The binder covers a largely helical surface of a DUF4890 domain-containing protein from Emticicia, where arginines and lysines surround a few methionines and other hydrophobic residues. All structures and outcomes described here are computational predictions, not measurements.

Target sequence: MKKILLVCTLVGGLISGAFAQNDKATRGERTERTPEQRAELRTKRMQESLALSNDQYQKILAINLDQEKKREEARKEQKEKMAANREQLKANRAAIIKSYESVLTPEQMNKLHEDTKKRREEMRDKMRGRKK

Starting design, a three-helix minibinder of 66 residues: SPSKKADRIYDIAEKVWEEAEDDDDGVDIFMDKAFDVVASDDPDPVSDSDLYKLINEIMVAMLSLW

Computed backbone of the complex, before any changes:
Amino acid sequence: MKKILLVCTLVGGLISGAFAQNDKATRGERTERTPEQRAELRTKRMQESLALSNDQYQKILAINLDQEKKREEARKEQKEKMAANREQLKANRAAIIKSYESVLTPEQMNKLHEDTKKRREEMRDKMRGRKK
Amino acid sequence: SPSKKADRIYDIAEKVWEEAEDDDDGVDIFMDKAFDVVASDDPDPVSDSDLYKLINEIMVAMLSLW
Repeated sequence: MKKILLVCTLVGGLISGAFAQNDKATRGERTERTPEQRAELRTKRMQESLALSNDQYQKILAINLDQEKKREEARKEQKEKMAANREQLKANRAAIIKSYESVLTPEQMNKLHEDTKKRREEMRDKMRGRKK
Repeated sequence: SPSKKADRIYDIAEKVWEEAEDDDDGVDIFMDKAFDVVASDDPDPVSDSDLYKLINEIMVAMLSLW
């Protein structure tokens, strides 16, 4: 009893102090939890549901942590991939516009721009119908 | 739609599409918010991989109209 209270106090004090390291890594993005925290929560739920032994708990925690780290890596890779794809699309659009400007009059360019706006509205409406 | 995450991504896209004057700024706002949706701890029947494909399709649509 007394040693359990001492352990809880020590863990709370040390962990709280470490996580009081402000809004740097884990909270600035408004994701609620770190990969480590998500793995621990999942493993605790599994422990309660499946009555995991201490040995099983540690092995499952390692598996869940590996999965959460892989998920975080995939997120970073997707951000980088989409940033690169976005820059390519912007460059292609700029090149096409420049090519059209070399051929079309200003009045024809304005018409093209207005037609483009109309197509964007049609696509937005299509997305709305697709959701609902 | 059974995917609450996909619904939230479409809602973000619709709002950005209505409000943004600059396609580039709209895509920035969309990407930031949509990636936060995927990152959330909420369970969802649609995989992260498929949600990223959806985000990419919407980004392409926002940028491809010429």

Each step makes several replacements in the binder and is compared with the reference, the best design up to that point.

Step 1 is D7→F + D24→A + M62→F, and the predicted outcome is a large gain of affinity. In helix 3, M62 only grazes target R93, whereas F62 lies against target R120, M123 and M127, whose nonpolar portions plausibly suit an aromatic ring. F7 in helix 1 picks up target K131, while A24 in helix 2 gives up salt bridges to target R86 and K90. The binder shifts, and no single replacement can be credited. All three carry forward as the new reference.

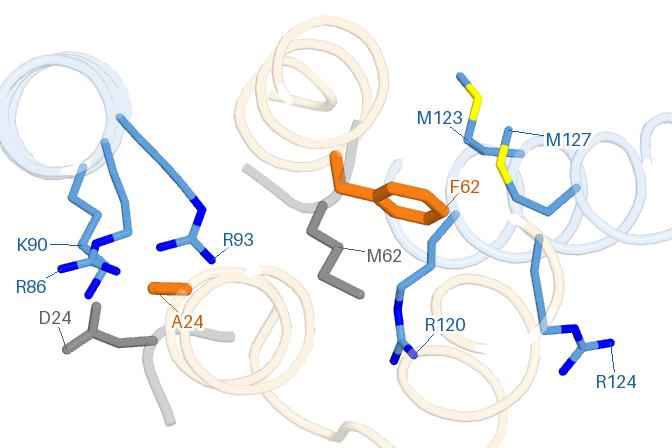
M62→F and D24→A near target R86, K90, R120, M123 and M127, with old side chains gray, new ones orange and target residues blue. These views use one predicted model apiece and draw its polar contacts as dashes; the discussion ignores those that don't recur across predictions.

In step 2, F7→Q + E14→Y + V27→D + S40→Q is modelled as a large loss for binding. Y14 in helix 1 reaches target M127 but cannot keep the glutamate's salt bridges to target R128 and K131. Binder Y10 also leaves target M127, R130 and K131. These losses may outweigh a new salt bridge from D27 to target R86.

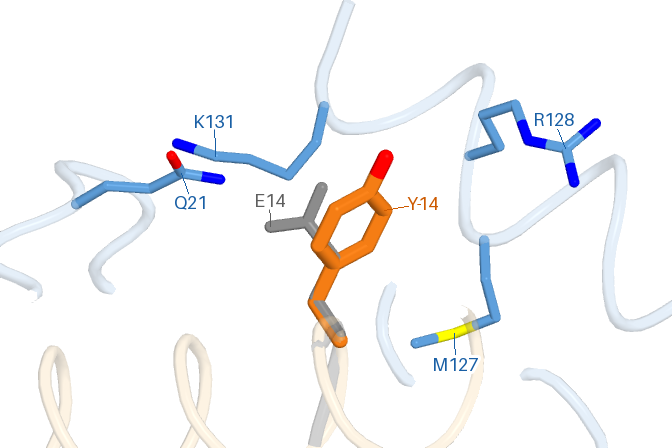
E14→Y near target M127, R128 and K131, with the old binder overlaid on the new pose.

With W17→E + M31→W + D48→Y in step 3, predicted target engagement is greatly reduced. E17 pairs with target R120 and R124, and W31 extends helix 2 packing to target K79 and A83, but Y48 forfeits a salt bridge to target R71. Binder F7 and Y10 both slip off target K131, suggesting that the local additions cost contacts elsewhere.

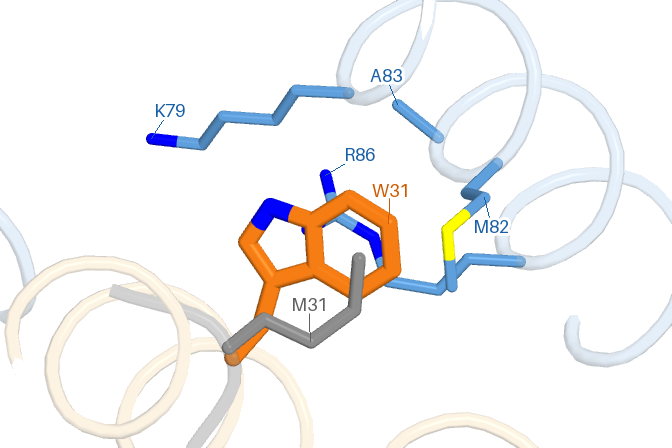
M31→W beside target K79, M82, A83 and R86.

Step 4 is A20→Y + A39→Y + Y52→A + L63→E, with a large predicted loss of affinity. Y39 settles against target R71 and R75, but A52 lacks the ring that rested on target R75 and Q78, and loop position 20 loses its backbone hydrogen bond to target R120. E63 forms salt bridges with target R86 and R93, although its charge may be a poor neighbour for the hydrophobic target L89.

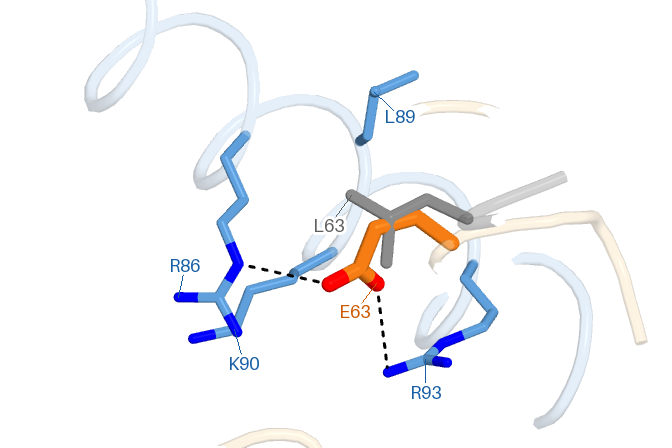
L63→E among target R86, L89, K90 and R93.

In step 5, E19→Q + D23→Y + V27→I + F62→L amounts to a large loss for predicted binding. L62 holds none of the phenylalanine's contacts with target R120, M123 and M127, which suggests that hydrophobicity alone is insufficient there. Y23 also drops a salt bridge to target R120. Position 19 stays off the interface, and I27 meets target R86 as the valine does.

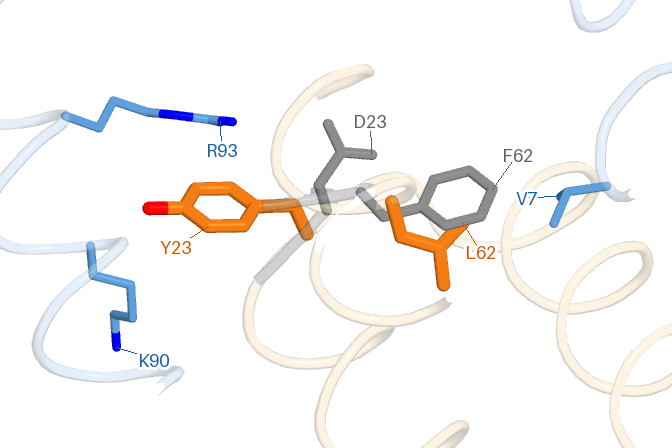
F62→L and D23→Y with target V7, K90 and R93, the old binder overlaid on the new pose.

With Y10→G + E19→W + M59→Y + W66→Q in step 6, computed engagement falls far below the reference. The variant cannot be placed reliably, so its contacts are unknown. It removes the Y10 ring from target M127, R130 and K131, and the terminal W66 from a patch including target R93, I97 and L112. Glycine may also destabilize helix 1.

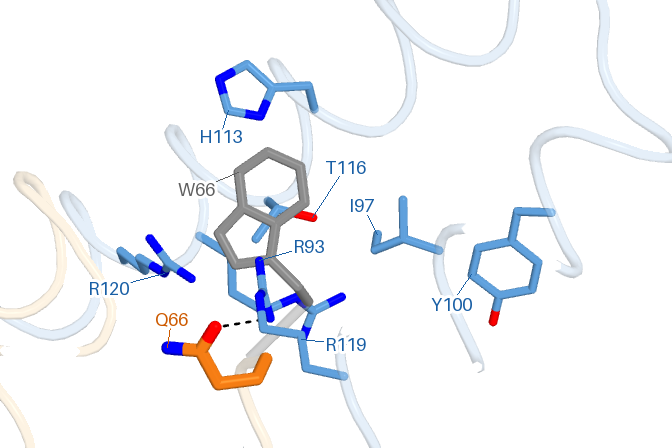
W66→Q with target R93, I97, Y100, H113 and T116.

Step 7 is E14→V + D23→T + D28→A + L63→M, and predicted affinity drops sharply. Salt bridges disappear from position 14 to target R128 and K131, from 23 to target R120, and from 28 to target R86 and K90. M63 preserves the leucine's packing, so the removal of acidic groups facing a basic surface is the likelier cause.

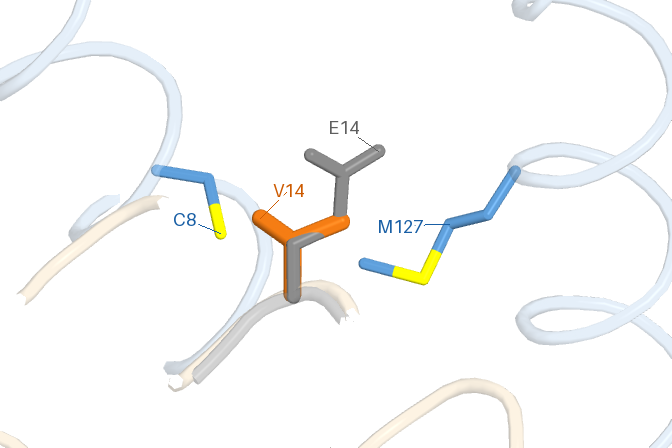
E14→V near target C8 and M127, with the old binder overlaid on the new pose.

In step 8, D22→W + A24→D + I58→F is computed to be a large loss for binding. Loop residue 22 trades a salt bridge with target R93 for packing against target R120, while D24 regains its bridges to target R86 and K90. F58 reaches target V7 and V11, and binder A13 and A20 lose their contacts with target M127 and R120. The added bulk may unseat helix 1.

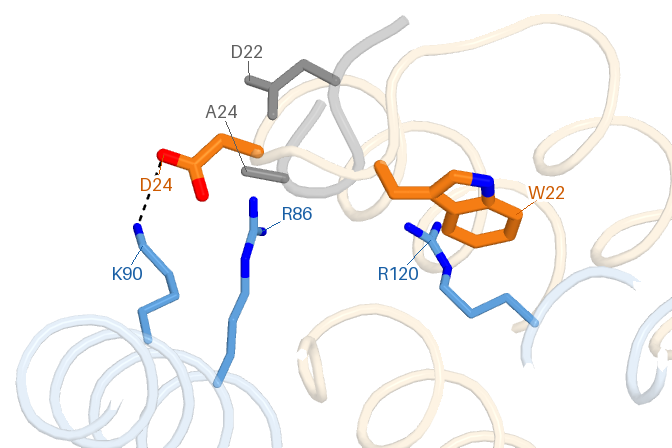
A24→D and D22→W near target R86, K90 and R120, with the old binder overlaid on the new pose.

With K15→Y + D28→N + M31→E in step 9, modelled engagement is much reduced. N28 resembles aspartate in shape but lacks its charge, and the salt bridges to target R86 and K90 vanish. E31 stays against target R86 but leaves target M82, and Y15 hardly reaches the target. Helix 2 appears to favor charge at 28 and a nonpolar side chain at 31.

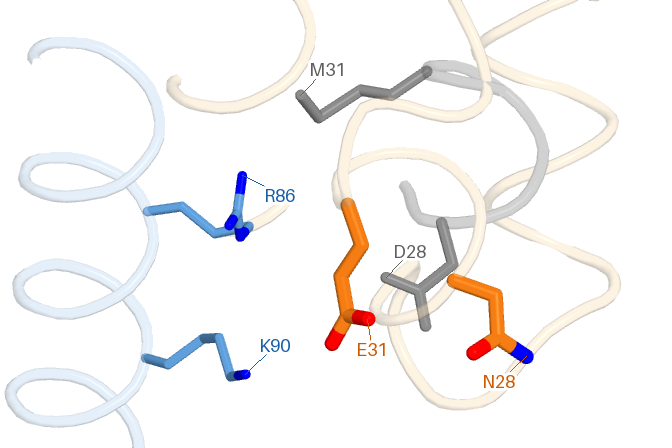
M31→E and D28→N near target R86 and K90, with the old binder overlaid on the new pose.

Step 10 is E14→L + A24→M + I55→M + L63→S, for which a large loss of affinity is predicted. Like tyrosine and valine before it, L14 exchanges salt bridges for contact with target M127, apparently a poor trade. The small S63 keeps target L89 but loses target K90. M24 adds packing against target R86, and M55 remains on target M82.

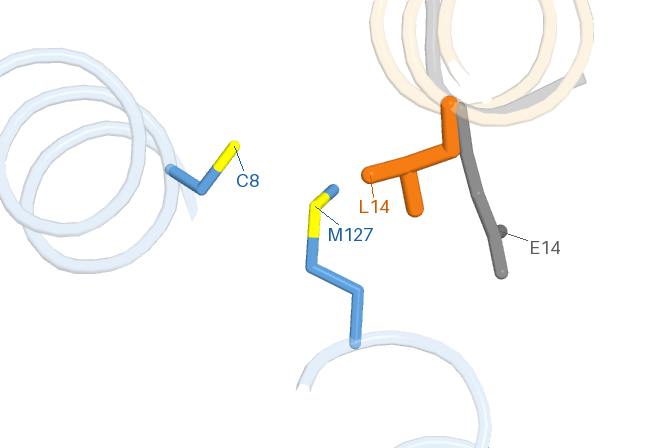
E14→L near target C8 and M127, with the old binder overlaid on the new pose.

In step 11, A24→D + F35→L + A39→D + W66→V is expected to be a large loss for binding. D24 and D39 pair with target R93 and K79, respectively, but L35 no longer reaches target Q78. V66 contacts target I96 and Y100 and makes backbone hydrogen bonds to target T116 and R119, without the tryptophan's broad packing. The added charges may not compensate for the missing rings.

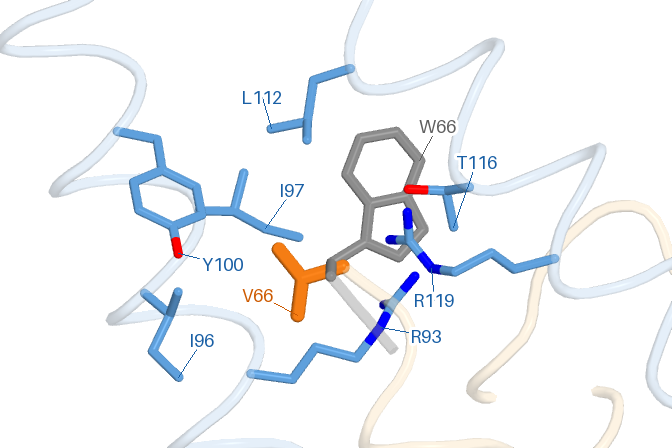
W66→V among target R93, I96, I97, Y100, T116 and R119.

With F7→D + I58→M + W66→I in step 12, predicted engagement is reduced, though less severely. D7 and M58 only brush target K131 and M127, and binder Y10 loses target R130 and K131. I66 covers target R93, I96, I97 and Y100, more of this patch than valine does, which may limit the decline.

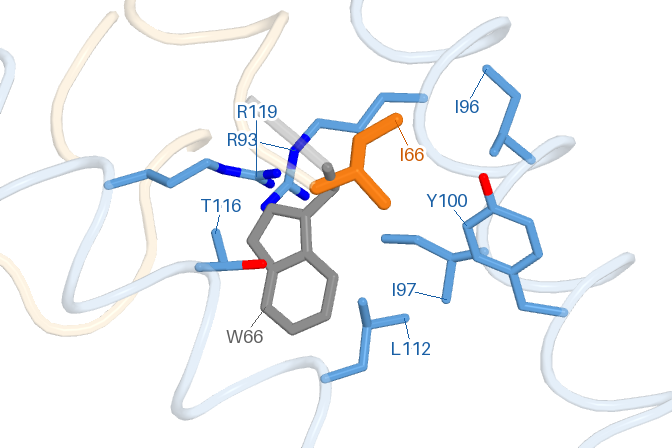
W66→I among target R93, I96, I97, Y100 and L112.

Step 13 is Y10→E + A24→E + D28→V + L65→R, and the predicted outcome is a large loss of affinity. No dependable bound arrangement emerges, so only the old contacts offer clues. The Y10 ring and the D28 charge are both removed, and R65 puts a positive charge where leucine rests against target R119 and R120, probably inviting repulsion.

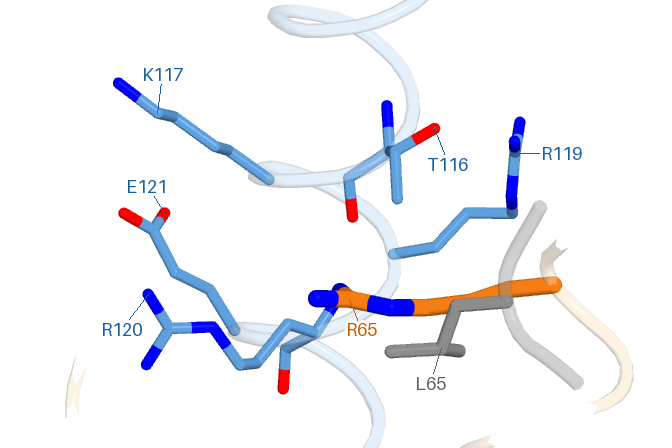
L65→R near target T116, R119 and R120, with the variant overlaid on the earlier design's pose.

In step 14, E19→K + M59→R + V60→L + F62→K is a large loss for modelled binding. The variant's position is again uncertain. In the reference, M59 lies along target N85 and R86, and F62 along target R120, M123 and M127. Basic replacements would spoil that nonpolar packing and bring like charges together, a plausible reason for the result.

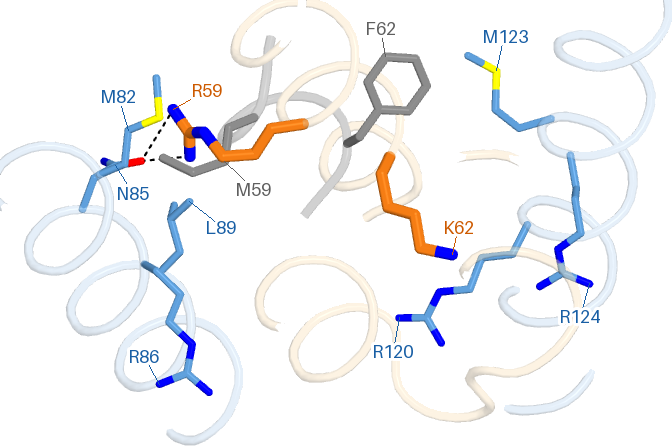
M59→R and F62→K with target N85, R86, R120 and M123.

With A20→Q + K33→W + V38→W in step 15, computed engagement is lower than the reference. Both helix 2 tryptophans find partners: target F19, N22 and R27 for W33, and target R75, Q78 and K79 for W38. The binder moves, however, losing hydrogen bonds from position 20 to target R120 and from N56 to target N85. The contacts do not clearly explain the net loss.

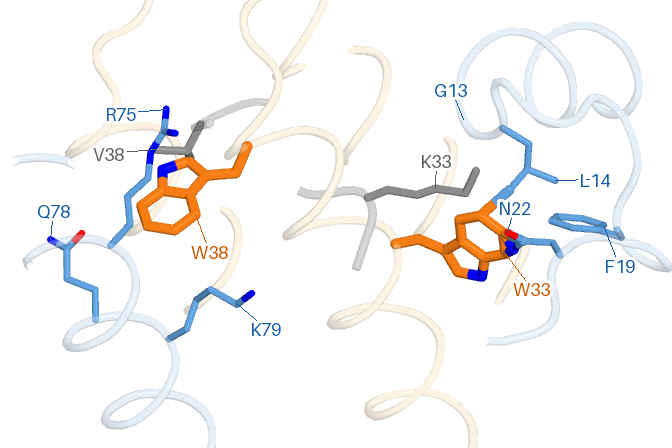
K33→W and V38→W with target F19, N22, R75, Q78 and K79.

Step 16 is E14→L + K33→A + I55→Q + I58→K, and predicted affinity falls steeply. The complex is too uncertain to assign new contacts. Besides removing the E14 charge, the replacements put polar groups where helix 3 isoleucines meet target M82 and M127, which probably suits those methionines poorly.

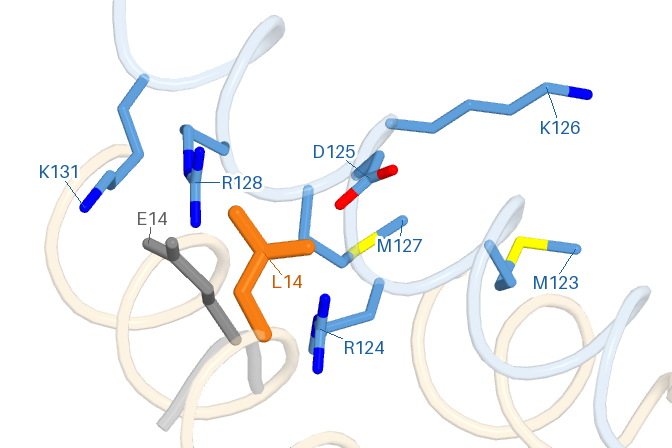
E14→L near target R124, M127, R128 and K131, with the variant overlaid on the earlier design's pose.

In step 17, F7→D + W17→L + D23→I + A24→D is a predicted gain for binding. L17 in helix 1 keeps the backbone hydrogen bond to target R120 and now fits against target M123 and R124. I23 gives up the salt bridge to target R120, while D24 forms one with target R93, which binder D22 releases, and adds a backbone hydrogen bond to target K90. D7 still touches target K131. A better fit of the smaller leucine may contribute, but its effect is not isolated. All four replacements carry forward.

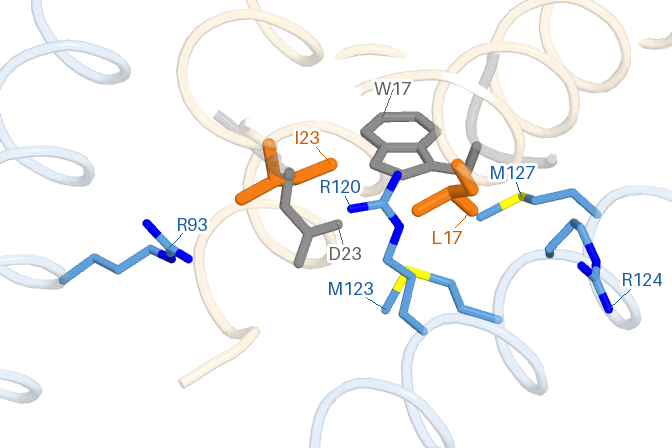
W17→L and D23→I near target R93, R120, M123, R124 and M127.

The step 17 design is the best overall and is predicted to bind far better than the start: SPSKKADRIYDIAEKVLEEAEDIDDGVDIFMDKAFDVVASDDPDPVSDSDLYKLINEIMVAFLSLW

Positions 7 and 24 have returned to aspartate, so it differs from the start only by W17→L + D23→I + M62→F. The overall improvement therefore needs neither F7 nor A24.

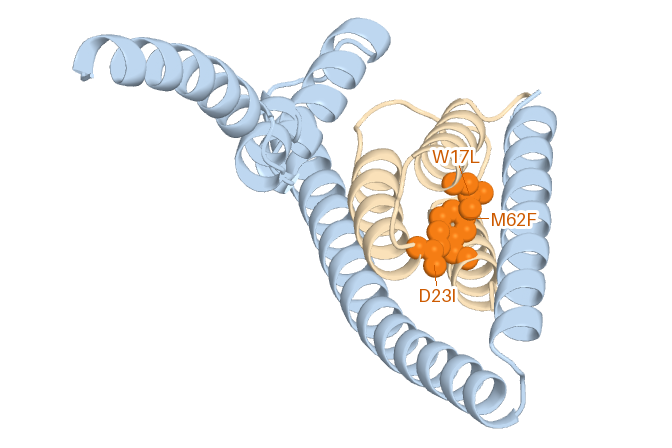
The whole final complex, with the target pale blue, the binder pale orange and the side chains that differ from the start as orange spheres.

Against this target, the predictions favor hydrophobic packing bordered by well-placed acidic residues. Binder Y10, L17, I58 and F62 cover the region around target M123 and M127, with aromatic rings favored at 10 and 62. Binder M31, F35 and Y52 surround target M82, M59 and L63 lie along target R86, and W66 occupies the patch at target R93, I96, I97 and Y100. Acidic side chains are favored at 14, facing target R128 and K131, and at 28, facing target R86 and K90. Binder D24 and D48 add salt bridges to target R93 and R71, whereas the charge at 23 is dispensable.

Because the replacements come in groups, these preferences remain inferences. The predictions argue against neutralizing binder positions 14 or 28, shrinking the rings at 10, 62 or 66, putting basic residues on the packing face of helix 3 or at 65, and adding bulky side chains whose new contacts displace existing ones.